Designing a minibinder against a YopX domain protein

The binder covers a surface of a Flavobacteriaceae YopX protein domain-containing protein where a run of glycines leads into an exposed strand, flanked by hydrophobic and charged side chains.

Target sequence: MINEIKFKAKHLFTKEWVYGYFVKYPDGSGSIFLVDQYDSFPVDPNTVCQSTLEYDKNYKELFIGDMINDFGGGISYENEVTGEWEVRGDNTRIGIIVFEEGRTCIKTKEMSYSYNLSNASKLCDMEYIGNIYDE

Starting binder, 79 residues: DSDEWKEVKNPNGPLTQKEILQTVDALMEIIESGKVNAFIQISKKGTILIGKEKFKDEEDLEKFVKIVNEILEEVAKAN

Predicted structure:
Amino acid sequence: MINEIKFKAKHLFTKEWVYGYFVKYPDGSGSIFLVDQYDSFPVDPNTVCQSTLEYDKNYKELFIGDMINDFGGGISYENEVTGEWEVRGDNTRIGIIVFEEGRTCIKTKEMSYSYNLSNASKLCDMEYIGNIYDE
Amino acid sequence: DSDEWKEVKNPNGPLTQKEILQTVDALMEIIESGKVNAFIQISKKGTILIGKEKFKDEEDLEKFVKIVNEILEEVAKAN
Repeated sequence: MINEIKFKAKHLFTKEWVYGYFVKYPDGSGSIFLVDQYDSFPVDPNTVCQSTLEYDKNYKELFIGDMINDFGGGISYENEVTGEWEVRGDNTRIGIIVFEEGRTCIKTKEMSYSYNLSNASKLCDMEYIGNIYDE
Repeated sequence: DSDEWKEVKNPNGPLTQKEILQTVDALMEIIESGKVNAFIQISKKGTILIGKEKFKDEEDLEKFVKIVNEILEEVAKAN
């Protein structure tokens, strides 16, 4: 599997997401070149989102600016009688994937902190729900 | 401790089911208030594991560890 730095951005006219390699021209306009193709599409350079190389629970690739349901915390505890583990407090929150303090993080509106996305993707069920540039 | 988990031990050792649920209730109040977001595991042996991934740095993690210890003390007083 080739590990590539990929981008997405809104098509300048259709407003649909385009995925590939981003090029910004001297006049400030931008294009995305499709992976393994000669095709390119004009995009809005203000909507360019870099891939995090992380995936949500449905194997959807996540990008900077994506909004997720972060199954972000909760408590598992041992039932003394049964010996089984129970879970309380599905603390699902809406988070935004950002680049902050030199790392890719999740920042939630309910909390004034961010944390490392790669650790979260190992331990949390994340679900893509949109992007900050969507309407 | 591991790279992913911070361990806090109940100073009184094992926790009864009542004490576990009291501890869970107190921690959930903090999490629901939005002050902290964390994965927490509580064993009947009194070992509490705190996932490090949702803390910005060690300083913030240690502040929460202090809170967890205070909760354990309050639970012990209640029982």

Every structure and outcome here is computed, with no laboratory measurement behind it. Each step alters the baseline, the best binder so far. Substitutions are always in the binder, and the partners they touch are in the target.

Step 1. Binder Asn37 hydrogen-bonds to target Gly73 and Asn91, while Ile40 pairs with the target strand and touches Ile75. Is it correct to say that Asn37→Leu with Ile40→His outperforms the baseline?

Prediction: No, it underperforms, and no reliable complex emerges. Lost hydrogen bonds or a polar ring beside Ile75 could be responsible.

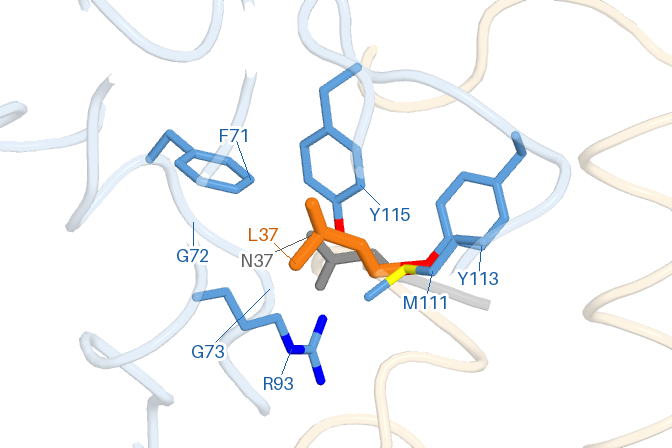
Asn37→Leu near target Gly72, Gly73 and Met111, with the old side chain gray, the new one orange and target residues blue. Here and below, any dashes link polar atoms that lie close in one sampled model; the text goes by what most predictions agree on, which may be fewer bonds.

Step 2. Binder loop residue Lys44 lies against target Glu78; Glu4 and Phe55 have no regular partners. Suppose Glu4→Lys, Lys44→Trp and Phe55→Lys are introduced. What happens to binding?

Prediction: It probably weakens. The binder's placement becomes uncertain, perhaps because bulky, neutral tryptophan suits an acidic neighbor poorly.

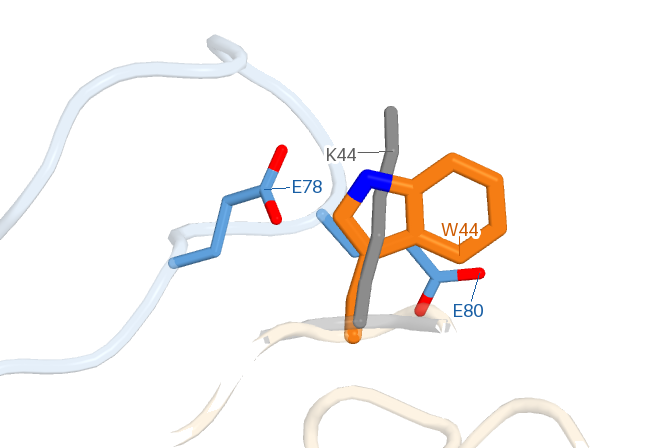
Lys44→Trp near target Glu78 and Glu80, overlaid on the earlier pose.

Step 3. Binder Leu15 grazes target Glu80, and Lys56 forms a salt bridge with Glu101. Does Leu15→Val with Lys56→Leu strengthen or weaken the complex?

Prediction: Neither, so the baseline stays. Val15 has no lasting contact, while Leu56 rests against target Ser114, Tyr115 and Asn116, which may offset the lost bridge.

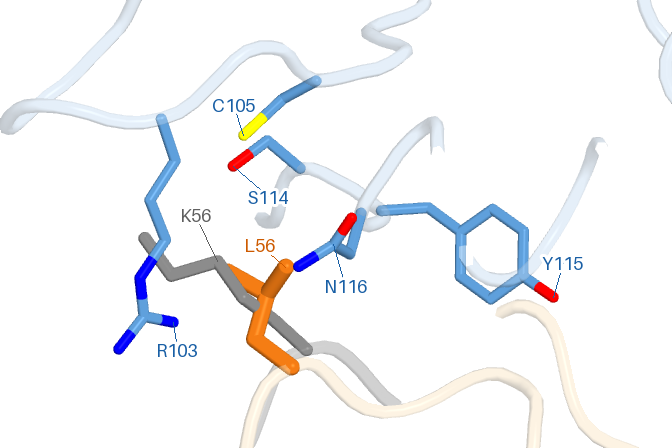
Lys56→Leu near target Ser114, Tyr115 and Asn116, with the old binder overlaid on the new pose.

Step 4. Binder Glu4 has no steady partner, and strand residue Ile40 touches target Ile75. Should we expect Glu4→Asp with Ile40→Tyr to leave binding intact, or change it?

Prediction: Change it, for the worse, leaving no dependable pose. Both rings tried at position 40 accompany losses, suggesting limited room there.

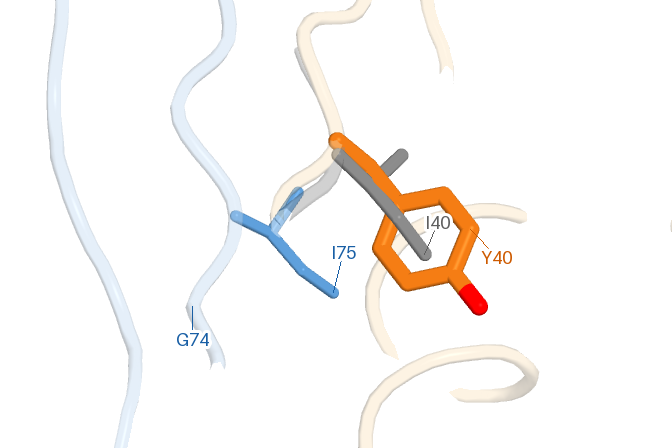
Ile40→Tyr beside target Gly74 and Ile75.

Step 5. On the binder strand, Phe39 touches target Gly73, Leu123 and Cys124; Ile42 touches Ile75 and Tyr77 and pairs with Ser76 and Glu78. True or false: Phe39→Tyr with Ile42→Ala strengthens binding.

Prediction: False; binding is essentially unchanged, and neither is kept. Ala42 retains only the Ser76 pairing, but Tyr39 hydrogen-bonds to the target's Phe71 backbone, possibly compensating.

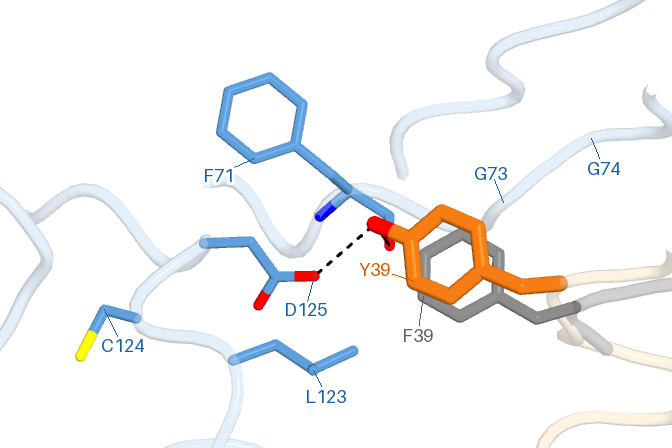
Phe39→Tyr near target Phe71, Gly73 and Leu123.

Step 6. Binder Ile42 covers target Ile75 and Tyr77, while Phe55 lacks a stable contact. Is it correct that Ile42→Ala with Phe55→Tyr outperforms the baseline?

Prediction: No, it underperforms, with no clear placement. Since step 5 tolerates Ala42, either Tyr55 is costly or alanine may need help from Tyr39.

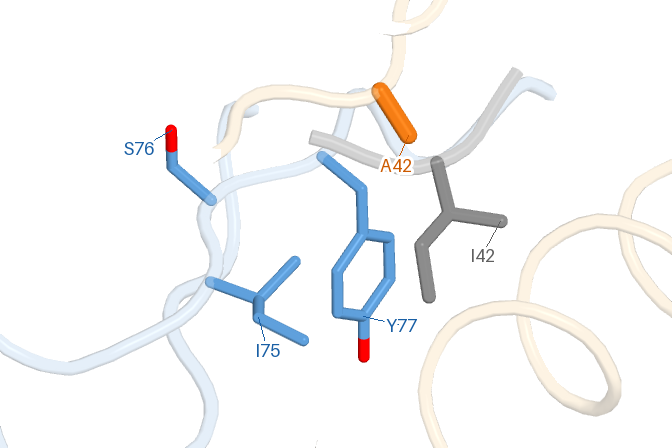
Ile42→Ala beside target Ile75, Ser76 and Tyr77.

Step 7. Binder helix residue Ile31 touches target Ile75 and Asn91, Phe39 meets Leu123, and Ile42 pairs with the target strand. Suppose we make Ile31→Leu, Phe39→Tyr and Ile42→Pro. What happens to binding?

Prediction: It probably weakens, and the complex is poorly defined. Proline is the likeliest cause, lacking the backbone NH used in strand pairing.

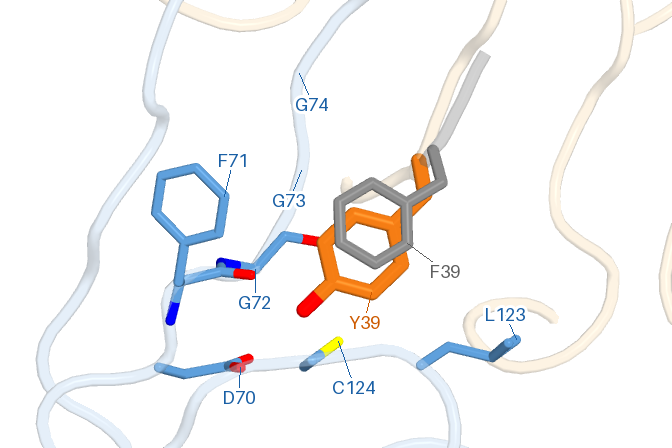
Phe39→Tyr near target Phe71, Gly73 and Leu123, overlaid on the earlier pose.

Step 8. Binder helix residue Gln17 hydrogen-bonds to target Glu80, and Ile42 contacts Ile75 and Tyr77. Does Gln17→Asn with Ile42→Tyr strengthen or weaken the complex?

Prediction: It weakens it. No trustworthy pose shows why, but asparagine may fall short of Glu80, or tyrosine may crowd the strand.

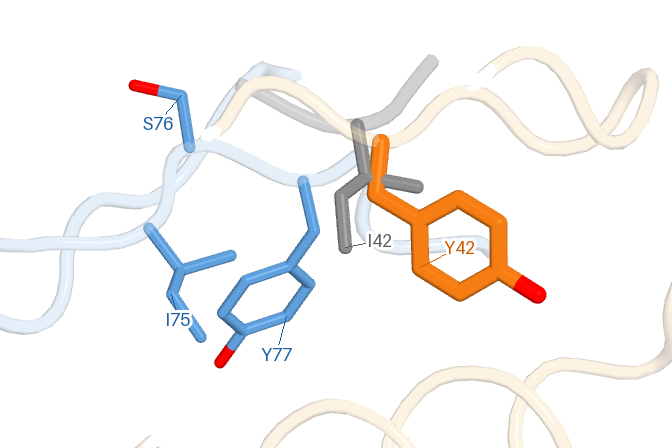
Ile42→Tyr beside target Ile75, Ser76 and Tyr77.

Step 9. Binder helix residue Met28 touches target Ile75, Arg88 and Gly89; strand residue Gln41 brushes Ser76 and Trp85. Should we expect Met28→Val with Gln41→Met to leave binding intact, or change it?

Prediction: Change it, for the better, and both join the baseline. Val28 keeps the same partners, while Met41 settles against Trp85. Methionine suits aromatic surfaces, which may explain the gain, though neither substitution is tested alone.

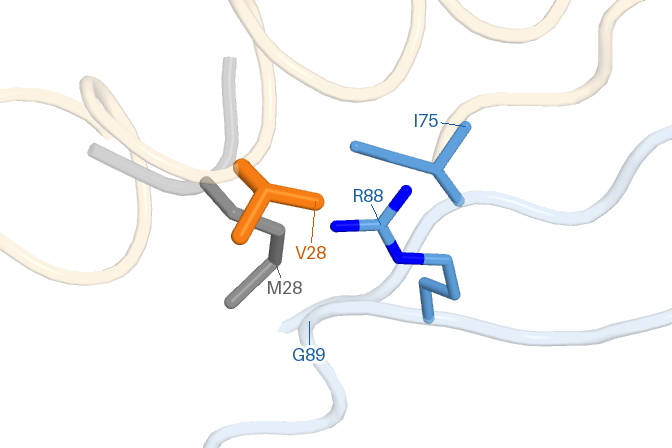
Met28→Val near target Ile75, Arg88 and Gly89.

Step 10. Binder Asn37 now touches target Gly72, Arg93 and Met111, Lys44 meets Glu78, and Asp60 grazes Tyr113. True or false: Asn37→Met, Lys44→Arg and Asp60→Glu together strengthen binding.

Prediction: True, binding improves greatly, and all three are kept. Met37 adds target Tyr115, Arg44 forms a salt bridge with Glu78, and Glu60 lies against Tyr113. Longer reach plausibly helps each, but their shares cannot be separated.

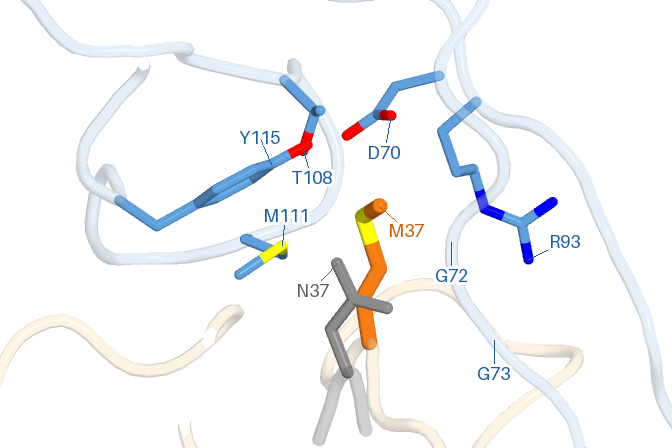
Asn37→Met among target Gly72, Arg93, Met111 and Tyr115.

Step 11. Binder Lys35 skims target Glu110 and Met111, while Phe39 contacts Phe71, Gly73 and Leu123. Is it correct that Lys35→Asn with Phe39→Met outperforms the baseline?

Prediction: No, it underperforms badly and cannot be placed reliably. A flat ring may fit the glycine loop better than a flexible chain, consistent with the tolerated tyrosine in step 5.

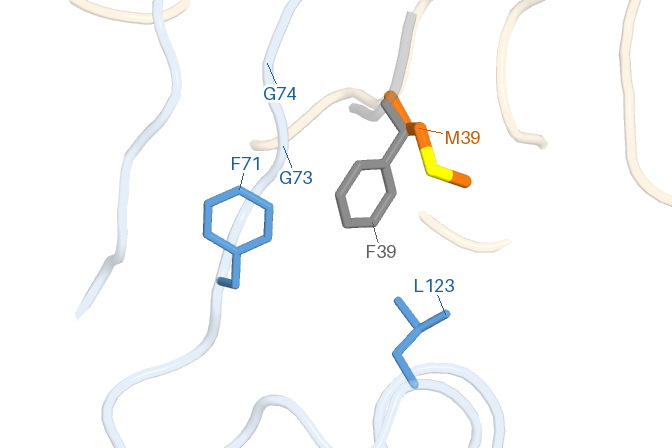
Phe39→Met near target Phe71, Gly73 and Leu123, overlaid on the earlier pose.

Step 12. Binder Val28 meets target Ile75, Arg88 and Gly89, and loop residue Glu53 touches Asn119 and Leu123. Suppose Val28→Met and Glu53→Val are introduced. What happens to binding?

Prediction: It probably weakens sharply, with no convincing pose. Met28 is compatible with the starting complex, which casts suspicion on losing Glu53, although the reversal may also cost.

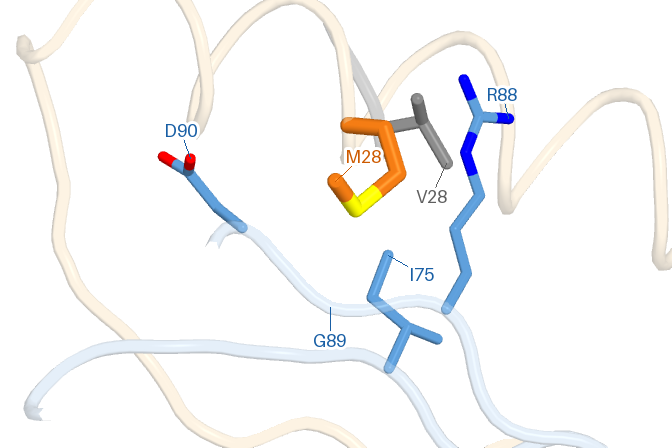
Val28→Met near target Ile75, Arg88 and Gly89.

Step 13. Binder helix residue Ile20 touches target Tyr77, and Arg44 bridges to Glu78. Does Ile20→Phe with Arg44→Lys strengthen or weaken the complex?

Prediction: It weakens it greatly. Lys44 bridges to target Glu80 instead. Phe20 still meets Tyr77, but binder Leu21 loses Tyr77 and Val24 loses Ile75, suggesting that the larger ring displaces the helix.

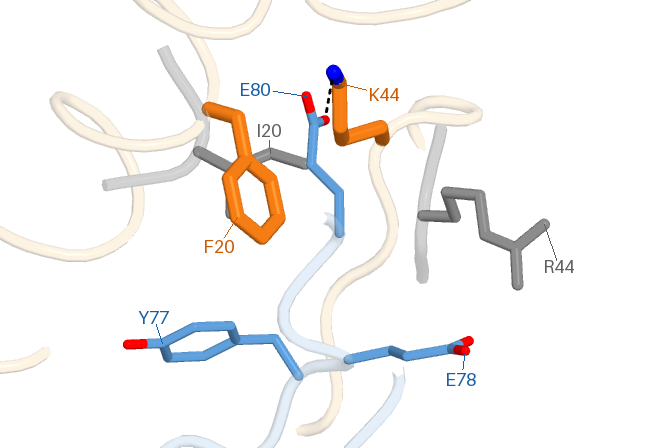
Arg44→Lys and Ile20→Phe near target Tyr77, Glu78 and Glu80.

Step 14. Binder Ala38 makes backbone hydrogen bonds with target Gly72 and Gly74; Phe55 brushes Tyr113 and Tyr115. Should we expect Ala38→Asn with Phe55→Tyr to leave binding intact, or change it?

Prediction: Change it, much for the worse. Asn38 loses the Gly72 bond, and Tyr55 only grazes Tyr113. The glycine loop may prefer a small neighbor, though Tyr55 also accompanies the loss in step 6.

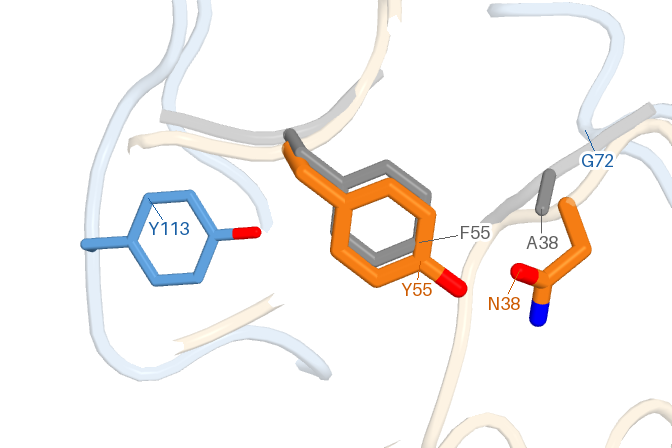
Ala38→Asn and Phe55→Tyr near target Gly72 and Tyr113.

Step 15. The binder's Glu32 backbone bonds to target Arg93, Lys56 bridges to Glu101, and Glu60 touches Tyr113. True or false: Glu32→Lys, Lys56→Arg and Glu60→Pro together strengthen binding.

Prediction: False; binding gets far weaker, and the arrangement is uncertain. Proline may disturb the binder's second helix, and Lys32 may repel Arg93.

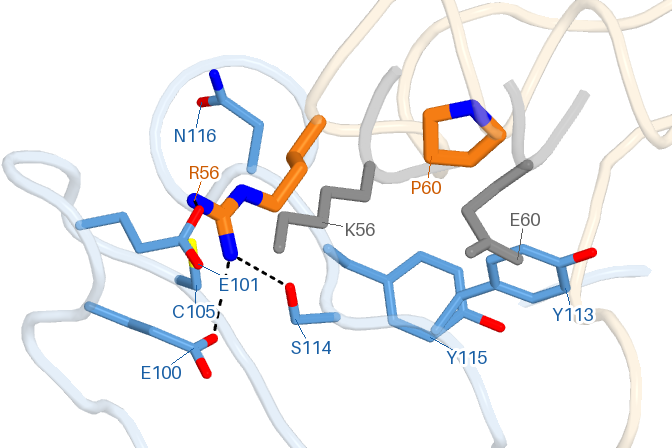
Lys56→Arg and Glu60→Pro near target Glu101, Tyr113 and Tyr115.

Step 16. Binder Glu4 has no regular partner; loop residue Lys54 bridges to target Asp70, bonds to Phe71 and touches Gly72 and Tyr115. Is it correct that Glu4→Lys with Lys54→Met outperforms the baseline?

Prediction: Yes, it does, and both are kept. Met54 nestles against target Tyr115, Asn119 and Ala120. Lys4 approaches the like-charged target Lys122, so nonpolar packing by Met54 seems the likelier benefit.

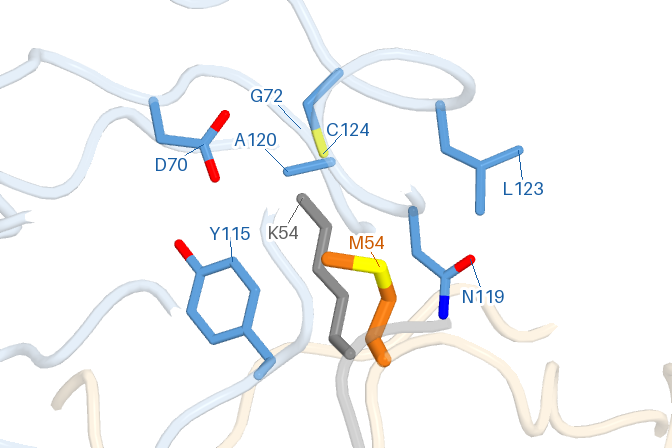
Lys54→Met near target Asp70, Tyr115, Asn119 and Ala120.

Step 17. The binder's Val36 backbone bonds to target Arg93, and Met37 touches Gly72, Gly73, Arg93 and Met111. Suppose we make Val36→Gln and Met37→Leu. What happens to binding?

Prediction: It probably weakens greatly. Gln36 hydrogen-bonds to target Tyr113, which binder Glu60 no longer touches. Leu37 gains Tyr115 but leaves the glycines, hinting, as in step 1, that leucine fits this loop poorly.

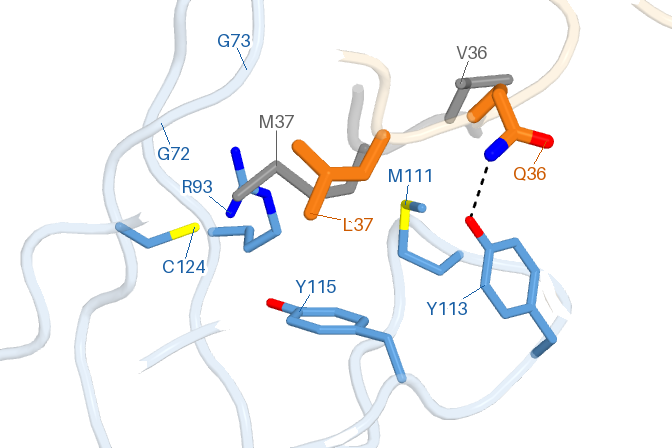
Met37→Leu and Val36→Gln near target Gly72, Gly73, Arg93 and Tyr113.

The best design comes from step 16 and is predicted to bind far better than the start. It carries Glu4→Lys, Met28→Val, Asn37→Met, Gln41→Met, Lys44→Arg, Lys54→Met and Asp60→Glu.

Final binder: DSDKWKEVKNPNGPLTQKEILQTVDALVEIIESGKVMAFIMISRKGTILIGKEMFKDEEELEKFVKIVNEILEEVAKAN

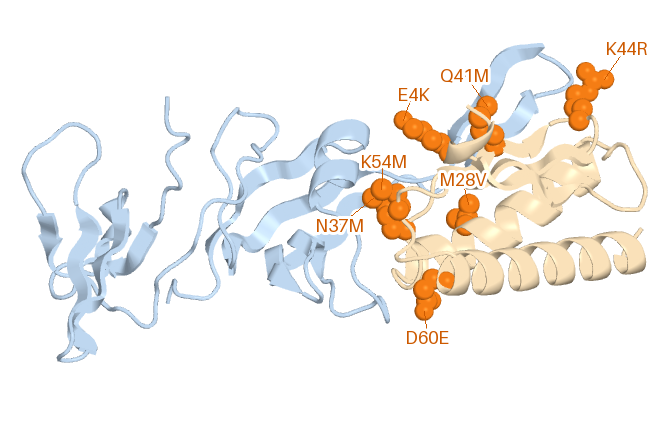
The final complex, with the target pale blue, the binder pale orange and side chains that differ from the start as orange spheres.

The predictions favor a binder whose backbone at 38, 40 and 42 pairs with target Gly74 and Ser76, while aliphatic helix residues at 20, 21, 24, 27, 28 and 31 cover Ile75 and Tyr77. They favor alanine at 38, an aromatic ring at 39, isoleucine at 40 and 42, and methionine at 37, 41 and 54. Around this core, the favored binder sets Gln17 against target Glu80, Asp25 against Arg88, Arg44 against Glu78, Glu53 against Lys122 and Glu60 against Tyr113.

Because the substitutions come in groups, individual warnings are tentative. The predictions argue against rings at binder positions 20, 40 and 42, leucine at 37, a larger residue at 38, tyrosine at 55, and proline in the pairing strand or second helix.